# Mutating a nanobody against bat uteroglobin

The target is uteroglobin from Microchiroptera: MKLALSLLLVTLALCCSDANAKTCPALQNEARAFLLDIKPLFHSILKTFPAPEPAYHSTMAVKYCVDRMSFSNRHKIYDVVEAIVDKCNE

The starting binder is a 120-residue nanobody (VHH): QVQLQESGGGLVQAGGSLRLSCAASGSISSDNDMGWYRQAPGKQRELVAAIDDDGNTAYANSVKGRFTISRDNAANTVYLQMNSLKPEDTAVYYCNVDLFRTPFRFTEYWGQGTQVTVSS

Predicted structure:
């Protein structure tokens, strides 16, 4: 729980550099990339959000740690994220 | 510390094929990811395809089914087979290698780029 919350907060901080409202699909896409996609795909998505270079590199270090979890566990975490997004869209 | 040399670009007619190669030399750890990006004039650089050290791949939606990324780990070389080329594929294509020198030190390396031009 604390690790997953921390990872979501880092991701949201990078997304929140935009001045305009973000939609649930944009958040869901970023969460999917962080948990389930390979590092270079996540990195390319991360680069679409304006941030200083050290922020990108620190986030990639976190992604390295996330990928040490089994795919099954990462997918279970994403299933929770998806359920939350589905509830928000009701 | 890591040098990247792209080759295989050029001019091709729509519907044609090209194969790009990028050889990496220098100090390369075993935990590295390779990829191809492209940049058309006036546009931002975008991911075309990527492959990790386990062989897992990802593709931009615009190239899925037409482009294939592969790698030769013994040669530290990444390839992009580009089939069914369209004028929209015209861009400078950049080779990329990303690696962790330590678990906490992420480093990006970029090639000089090779021009791909697809004429109608």
């Amino acid at each position: 729980m604390k690790l997953a919350l921390s990872l979501l907060l880092v991701t949201l901080a990078l997304c929140c550099s935009d001045a305009n409202a973000k939609t649930c699909p944009a958040l869901q896409n970023e969460a999917r990339a962080f948990l389930l996609d390979i590092k270079p795909l996540f990195h390319s998505i991360l680069k679409t959000f304006p941030a200083p270079e050290p922020a990108y590199h620190s986030t990639m270090a976190v992604k390295y740690c996330v990928d040490r979890m089994s795919f099954s566990n990462r997918h279970k975490i994403y299933d929770v994220v998806e359920a939350i997004v589905d509830k928000c869209n009701e | 510390q890591v040098q990247l040399q792209e080759s295989g670009g050029g001019l091709v007619q729509a519907g044609g094929s090209l194969r790009l190669s990028c050889a990496a030399s220098g100090s390369i750890s075993s935990d590295n990811d390779m990829g191809w990006y492209r940049q058309a004039p006036g546009k931002q650089r975008e991911l075309v395809a990527a492959i990790d050290d386990d062989g897992n791949t990802a593709y931009a939606n615009s190239v899925k089914g037409r482009f294939t990324i592969s790698r030769d780990n013994a040669a530290n070389t990444v390839y992009l087979q580009m089939n069914s080329l369209k004028p929209e594929d015209t861009a400078v294509y950049y080779c990329n290698v990303d690696l962790f020198r330590t678990p906490f030190r992420f480093t990006e390396y970029w090639g000089q780029g090779t021009q791909v031009t697809v004429s109608s």

The site is mostly helical, running from target I38, in a loop, to C65. Residues are numbered sequentially along each chain, without an antibody numbering scheme. At the outset, the binder's D33 (CDR1) and A50 (CDR2) rest on target P40, A58 covers target I38 and L41, and framework residues Y37 and L47 meet target S44. In CDR3, F100, P103 and F106 spread over the target surface around H57, M60 and Y64. Binder D98 and E108 hydrogen-bond to target H43, and E108 also forms a salt bridge with target K47.

All structures and binding effects here are computed predictions, and none has been measured. Each step mutates the parent sequence, meaning the best binder so far.

## Step 1: D33->N + A50->L + D52->E + A58->K

The calculation strongly disfavors this combination. In the parent, the small A50 and A58 sit against target P40, I38 and L41, with D33 also on P40 and D52 grazing I38. Longer side chains may crowd this patch, but the variant cannot be placed reliably, and no single mutation can be blamed.

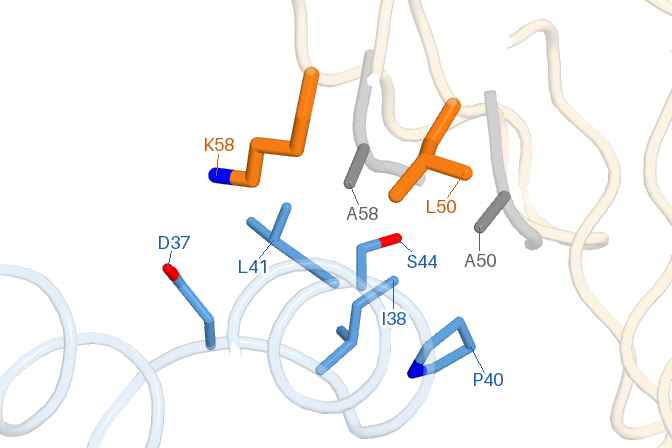
Binder A58->K and A50->L near target I38, P40 and L41, with old side chains gray, new ones orange and target residues blue. Only one of the repeated predictions is pictured each time, with dashes for its possible hydrogen bonds; only those that persist from model to model count as bonds in the text.

## Step 2: D31->N

D31->N leaves the score essentially unchanged, and the parent stays. Acid and amide both just brush target Y64, so the charge at this CDR1 position seems to matter little.

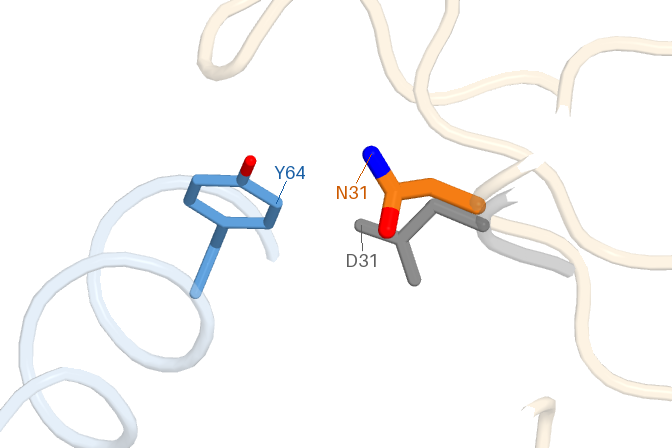
Binder D31->N beside target Y64.

## Step 3: D33->E

With D33->E alone, the nanobody is expected to be a much weaker binder. The aspartate lies against target P40, whereas the glutamate variant has no dependable binding mode. Since the charge is the same, the likely difficulty is fitting an extra methylene into this interface.

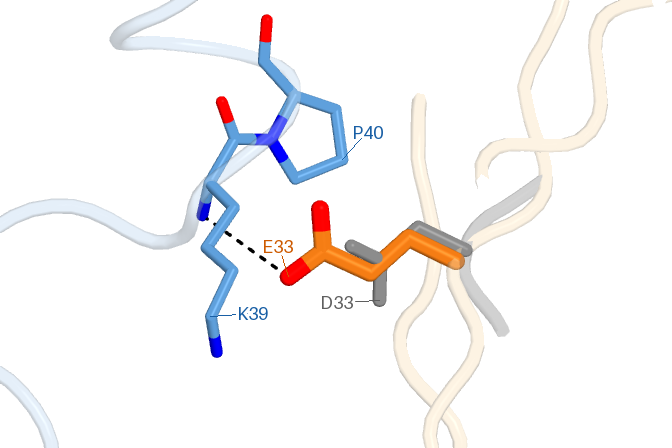
Binder D33->E with target K39 and P40.

## Step 4: A50->V + T57->I + F100->W + F106->P

This set is far inferior by the score. The parent's F100 contacts target K39, M60 and Y64, and its F106 covers target H43, H57 and M60. Proline removes the latter ring and constrains the CDR3 backbone, which is a plausible cost. The model is too uncertain, however, to separate that from the larger ring at 100 or the branched CDR2 side chains.

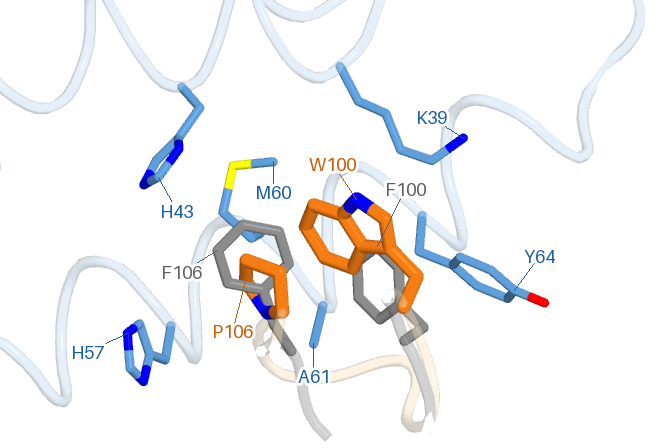
Binder F100->W and F106->P, laid onto the parent's pose, near target K39, H43, H57, M60 and Y64.

## Step 5: F106->L

F106->L is neither favored nor disfavored, and it is not kept. Leucine still reaches target H57 and M60 but gives up H43. Elsewhere, binder D33 gains a salt bridge to target K39 and binder F104 settles on target A61, which may offset the loss.

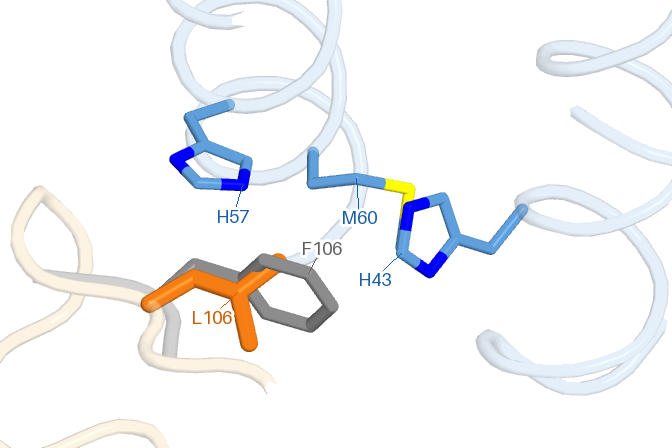
Binder F106->L with target H43, H57 and M60.

## Step 6: T57->I + D98->P + P103->H + F104->Y

A much weaker binder is expected from these mutations. Proline cannot reproduce the hydrogen bond from D98 to target H43, and histidine replaces the proline lying on target Y64. Moving a proline within CDR3 could also reshape the loop, though there is no trustworthy pose to confirm it.

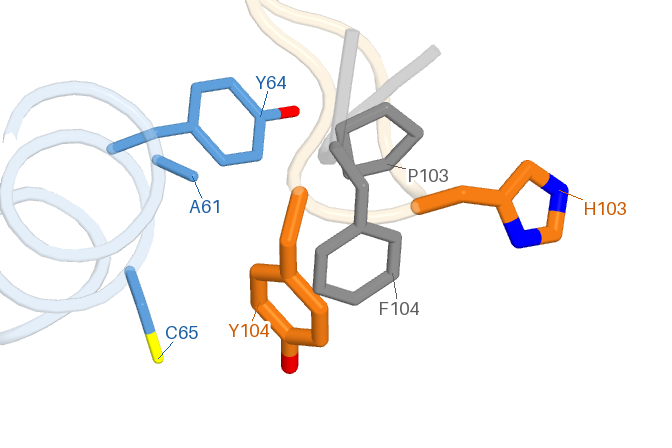
Binder F104->Y and P103->H near target A61, Y64 and C65.

## Step 7: D53->N

By the score, D53->N is level with the parent, which is retained. Neither side chain makes a lasting contact with the target, consistent with the lack of effect.

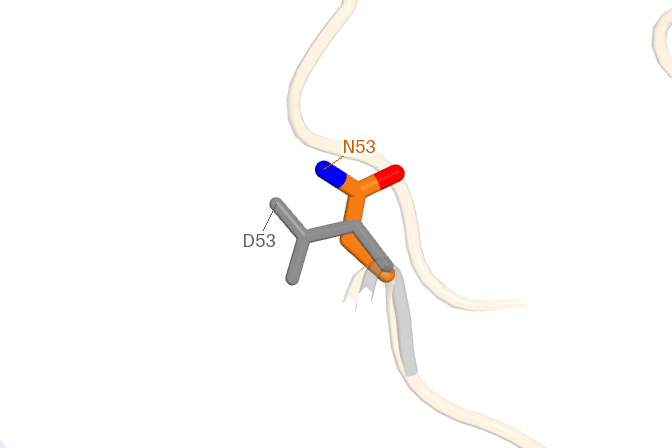
Binder D53->N, with no target residue close enough to draw.

## Step 8: D31->Q + D52->T + D98->N

The calculation is indifferent to this trio, so the parent stands. Binder Q31 now packs against target Y64 and T52 against target I38 and P40, where the aspartates made only glancing contact. N98 preserves the hydrogen bond to target H43, and binder F104 gains target A61 and C65. The contacts do not explain why this extra packing brings no benefit.

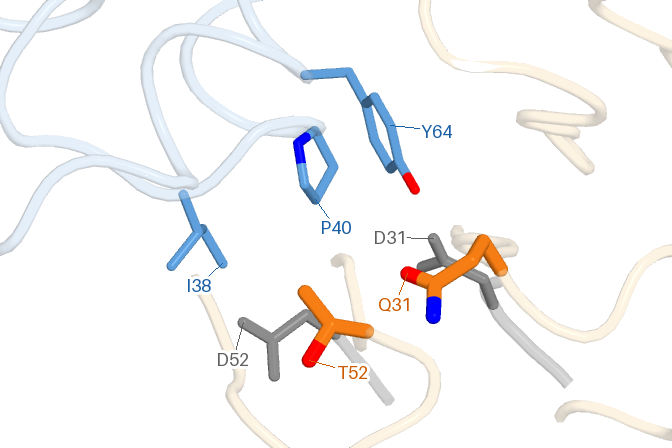
Binder D52->T and D31->Q with target I38, P40 and Y64.

## Step 9: D98->L

D98->L is superior by the score and gives the new parent sequence. The aspartate hydrogen-bonded to target H43, while leucine packs against both H43 and P40. Partly burying a carboxylate costs hydration, so a nonpolar side chain probably suits the space by these rings better, even without the hydrogen bond.

Other adjustments may contribute. Binder D52 closes on target I38, binder F104 meets target A61, and binder E108 no longer sits near the like charge of target E53.

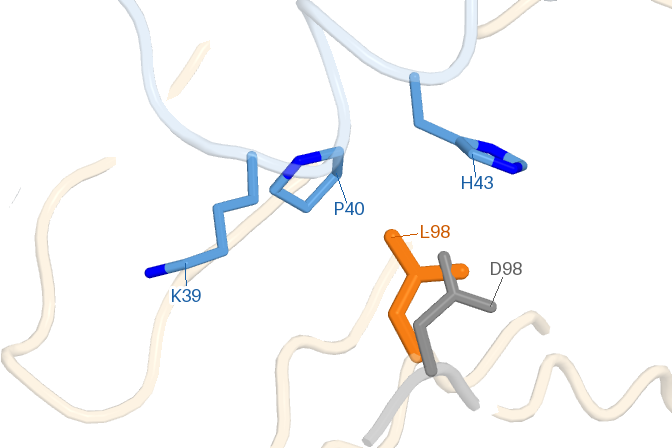
Binder D98->L with target K39, P40 and H43.

## Step 10: D33->N + A58->G + F106->W

Together these score about the same as the new parent and are not adopted. W106 trades the phenylalanine's contact with target H43 for backbone-mediated hydrogen bonding with target H57, and still covers H57 and M60. N33 stays on target P40. However, G58 loses most of the alanine's contact with target I38 and L41, binder L98 shifts from target P40 and H43 to K39, and binder Y37 leaves target S44. Gains and losses may cancel.

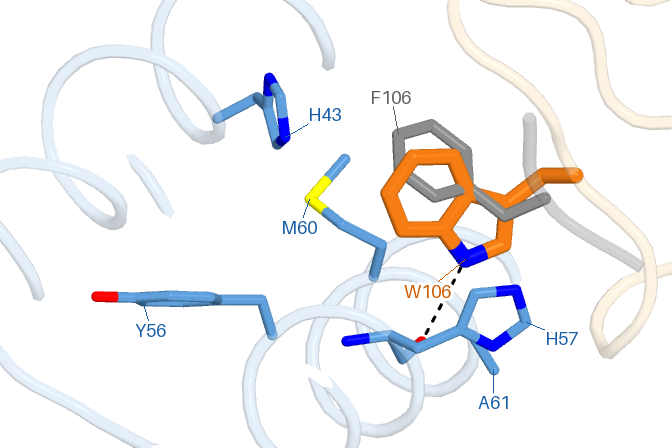
Binder F106->W among target H43, Y56, H57, M60 and A61.

## Step 11: D33->E + N56->Y + L98->I + F106->R

This variant is heavily disfavored by the calculation. No convincing complex emerges, so its contacts are unknown. D33->E was already costly alone, isoleucine changes the shape presented to target P40 and H43, and arginine puts a charge where phenylalanine covered target M60. Any of these could contribute, as could the new tyrosine near target I38.

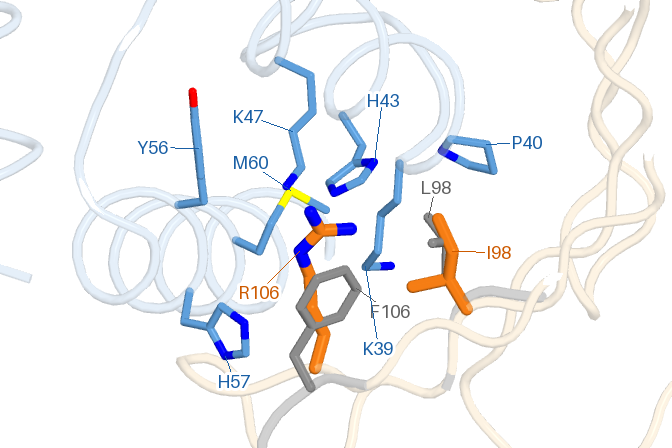
Binder F106->R and L98->I, superimposed on the parent's pose, near target P40, H43, H57 and M60.

## Step 12: D33->E + P103->F + F104->Y

The result of these mutations is inferior by the score. This time E33 is accommodated, touching target P40 and forming a salt bridge with target K39. F103 remains on target Y64, while Y104 largely loses the phenylalanine's contact with target A61. The new salt bridge is not enough to carry the combination.

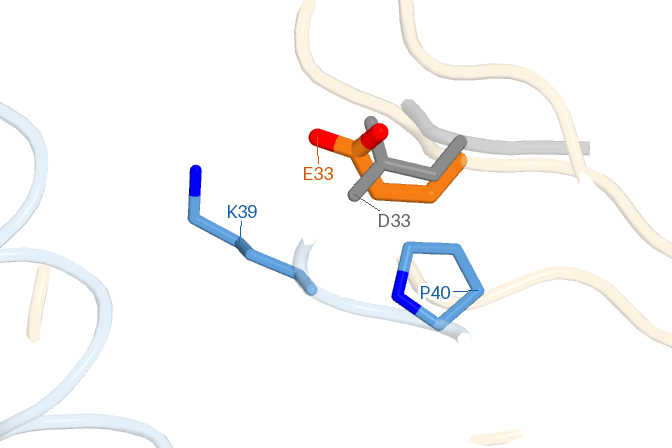
Binder D33->E beside target K39 and P40.

## Step 13: D31->S + D33->T + F106->L

Here the expectation is a far weaker binder. In the current parent, D31 packs and hydrogen-bonds with target Y64, which serine hardly reaches. T33 keeps target P40, but L106 holds only target M60, losing H43 and H57. The binder's framework also leaves target S44, and its D52 leaves target I38. F106->L alone was neutral earlier, so the cost probably involves its companions or the changed background.

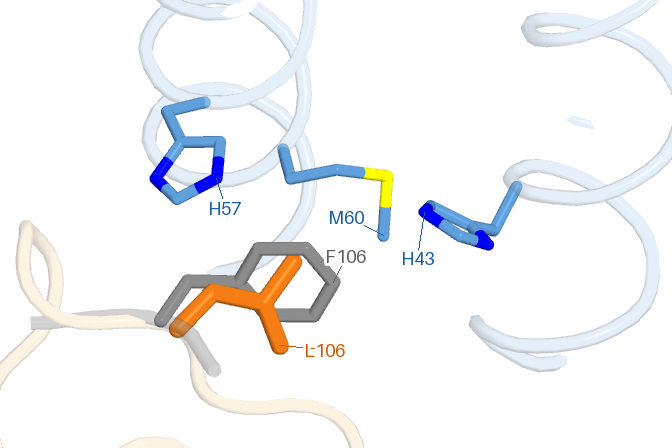
Binder F106->L near target H43, H57 and M60.

## Step 14: A50->L + D52->Q + L98->Y + F100->W

These enlargements are far inferior by the score. Locally they look productive: L50 spreads from target P40 onto I38 and L41, Q52 hydrogen-bonds to target K39, Y98 adds a hydrogen bond to target H43, and W100 keeps the phenylalanine's partners. Yet binder Y37 and L47 lose target S44, and L47 also loses target L41. The added bulk may prop the framework away from the helix.

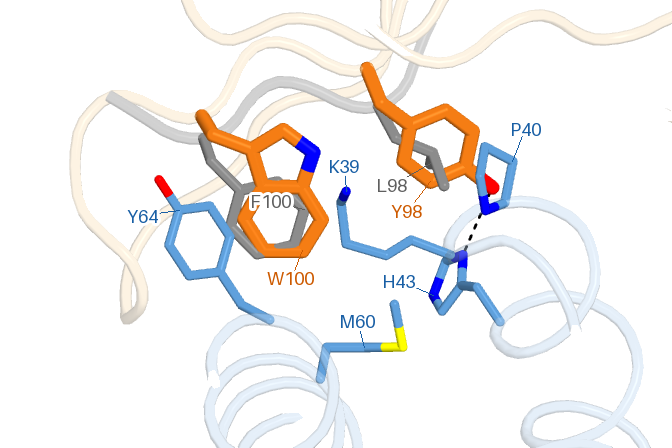
Binder F100->W and L98->Y with target K39, P40, H43, M60 and Y64.

## Step 15: P103->L

The calculation disfavors P103->L. Leucine extends beyond target Y64 to A61 and C65, but neighboring binder F104 loses A61. Binder D52 also slips off target I38, and binder E108 again approaches target E53. Proline may be useful here for holding the loop in a shape that positions its neighbors.

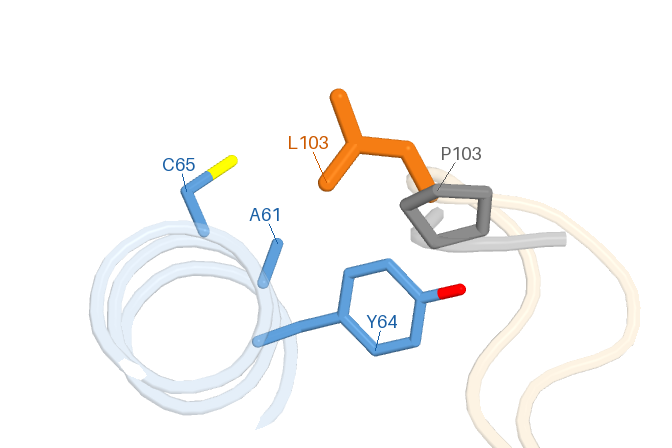
Binder P103->L with target A61, Y64 and C65.

## Step 16: I28->L + L99->N + F100->W

This variant is expected to be a stronger binder and becomes the parent sequence. Positions 28 and 99 have no persistent target contact before or after. W100 lies on target K39, M60 and Y64 as phenylalanine did, while binder D52 loses target I38.

The broader indole could cover the lysine chain, methionine and tyrosine ring more fully. Still, F100->W is never tested alone and also appeared in the disfavored steps 4 and 14, so indirect effects of L28 or N99 remain possible.

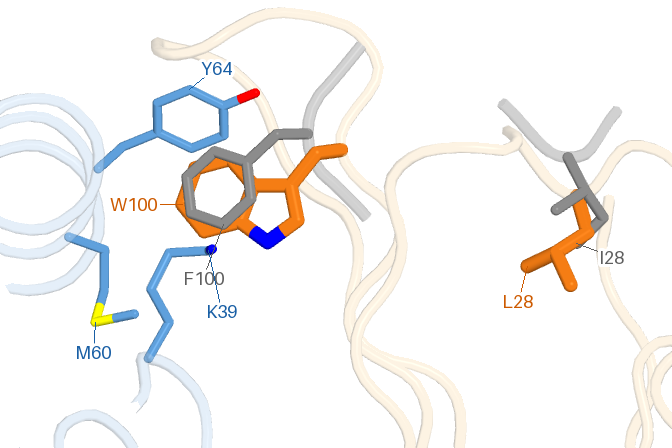
Binder F100->W and I28->L, with target K39, M60 and Y64.

## Step 17: M34->R + D53->N + R105->D + F106->W

The calculation favors this set, and it is carried forward. As in step 10, W106 gives up target H43, keeps H57 and M60, and adds hydrogen bonding with H57 that involves the backbone of each residue. This time the binder's L98 and Y37 contacts survive, D52 regains target I38, and P103 reaches target C65.

R34 only skims target P40, and positions 53 and 105 make no steady contact. Tryptophan is therefore the most visible explanation, but its effect cannot be separated from the accompanying charge changes.

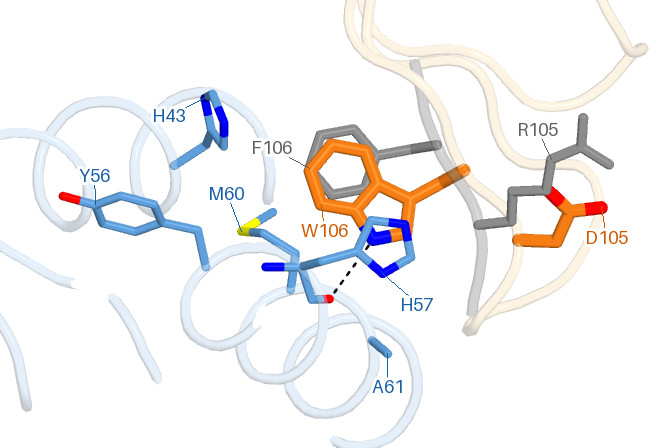
Binder F106->W and R105->D, with target H43, Y56, H57, M60 and A61.

## The final design

The best design comes from step 17 and is far superior to the start by the score. It carries I28->L + M34->R + D53->N + D98->L + L99->N + F100->W + R105->D + F106->W, and its interface is predicted with confidence.

Its sequence is: QVQLQESGGGLVQAGGSLRLSCAASGSLSSDNDRGWYRQAPGKQRELVAAIDNDGNTAYANSVKGRFTISRDNAANTVYLQMNSLKPEDTAVYYCNVLNWRTPFDWTEYWGQGTQVTVSS

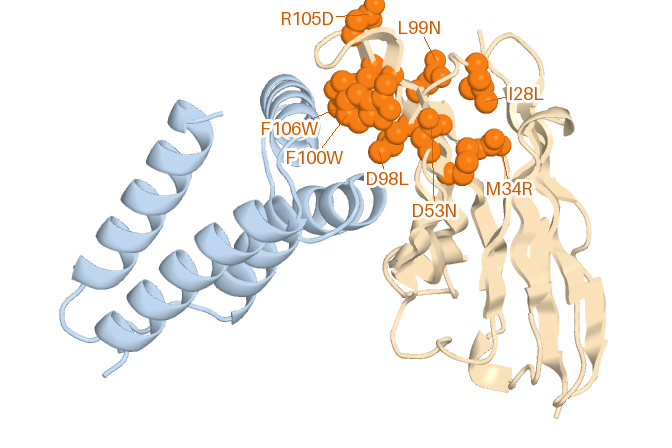
The final complex, with the target pale blue, the binder pale orange and side chains that differ from the start as orange spheres.

## What this target wants from a binder

The predictions favor a CDR3 that presents nonpolar and aromatic side chains to the helices. The clearest case is leucine at binder position 98, against target P40 and H43, the only gain isolated by a single mutation. Tryptophans at 100, over target K39, M60 and Y64, and at 106, over target H57 and M60, belong to favored combinations. Proline is preferred to leucine at 103, where it leaves binder F104 resting on target A61.

Around target I38, P40 and L41, the predictions favor keeping the binder compact, with D33, A50 and A58, and keeping framework Y37 and L47 against target S44. They argue against glutamate at 33, which appears only in disfavored variants. Larger residues at 50 and new prolines at 98 or 106 also look risky, although that evidence comes only from combinations. Added local contacts are a poor guide when the same change costs packing elsewhere in the modelled interface.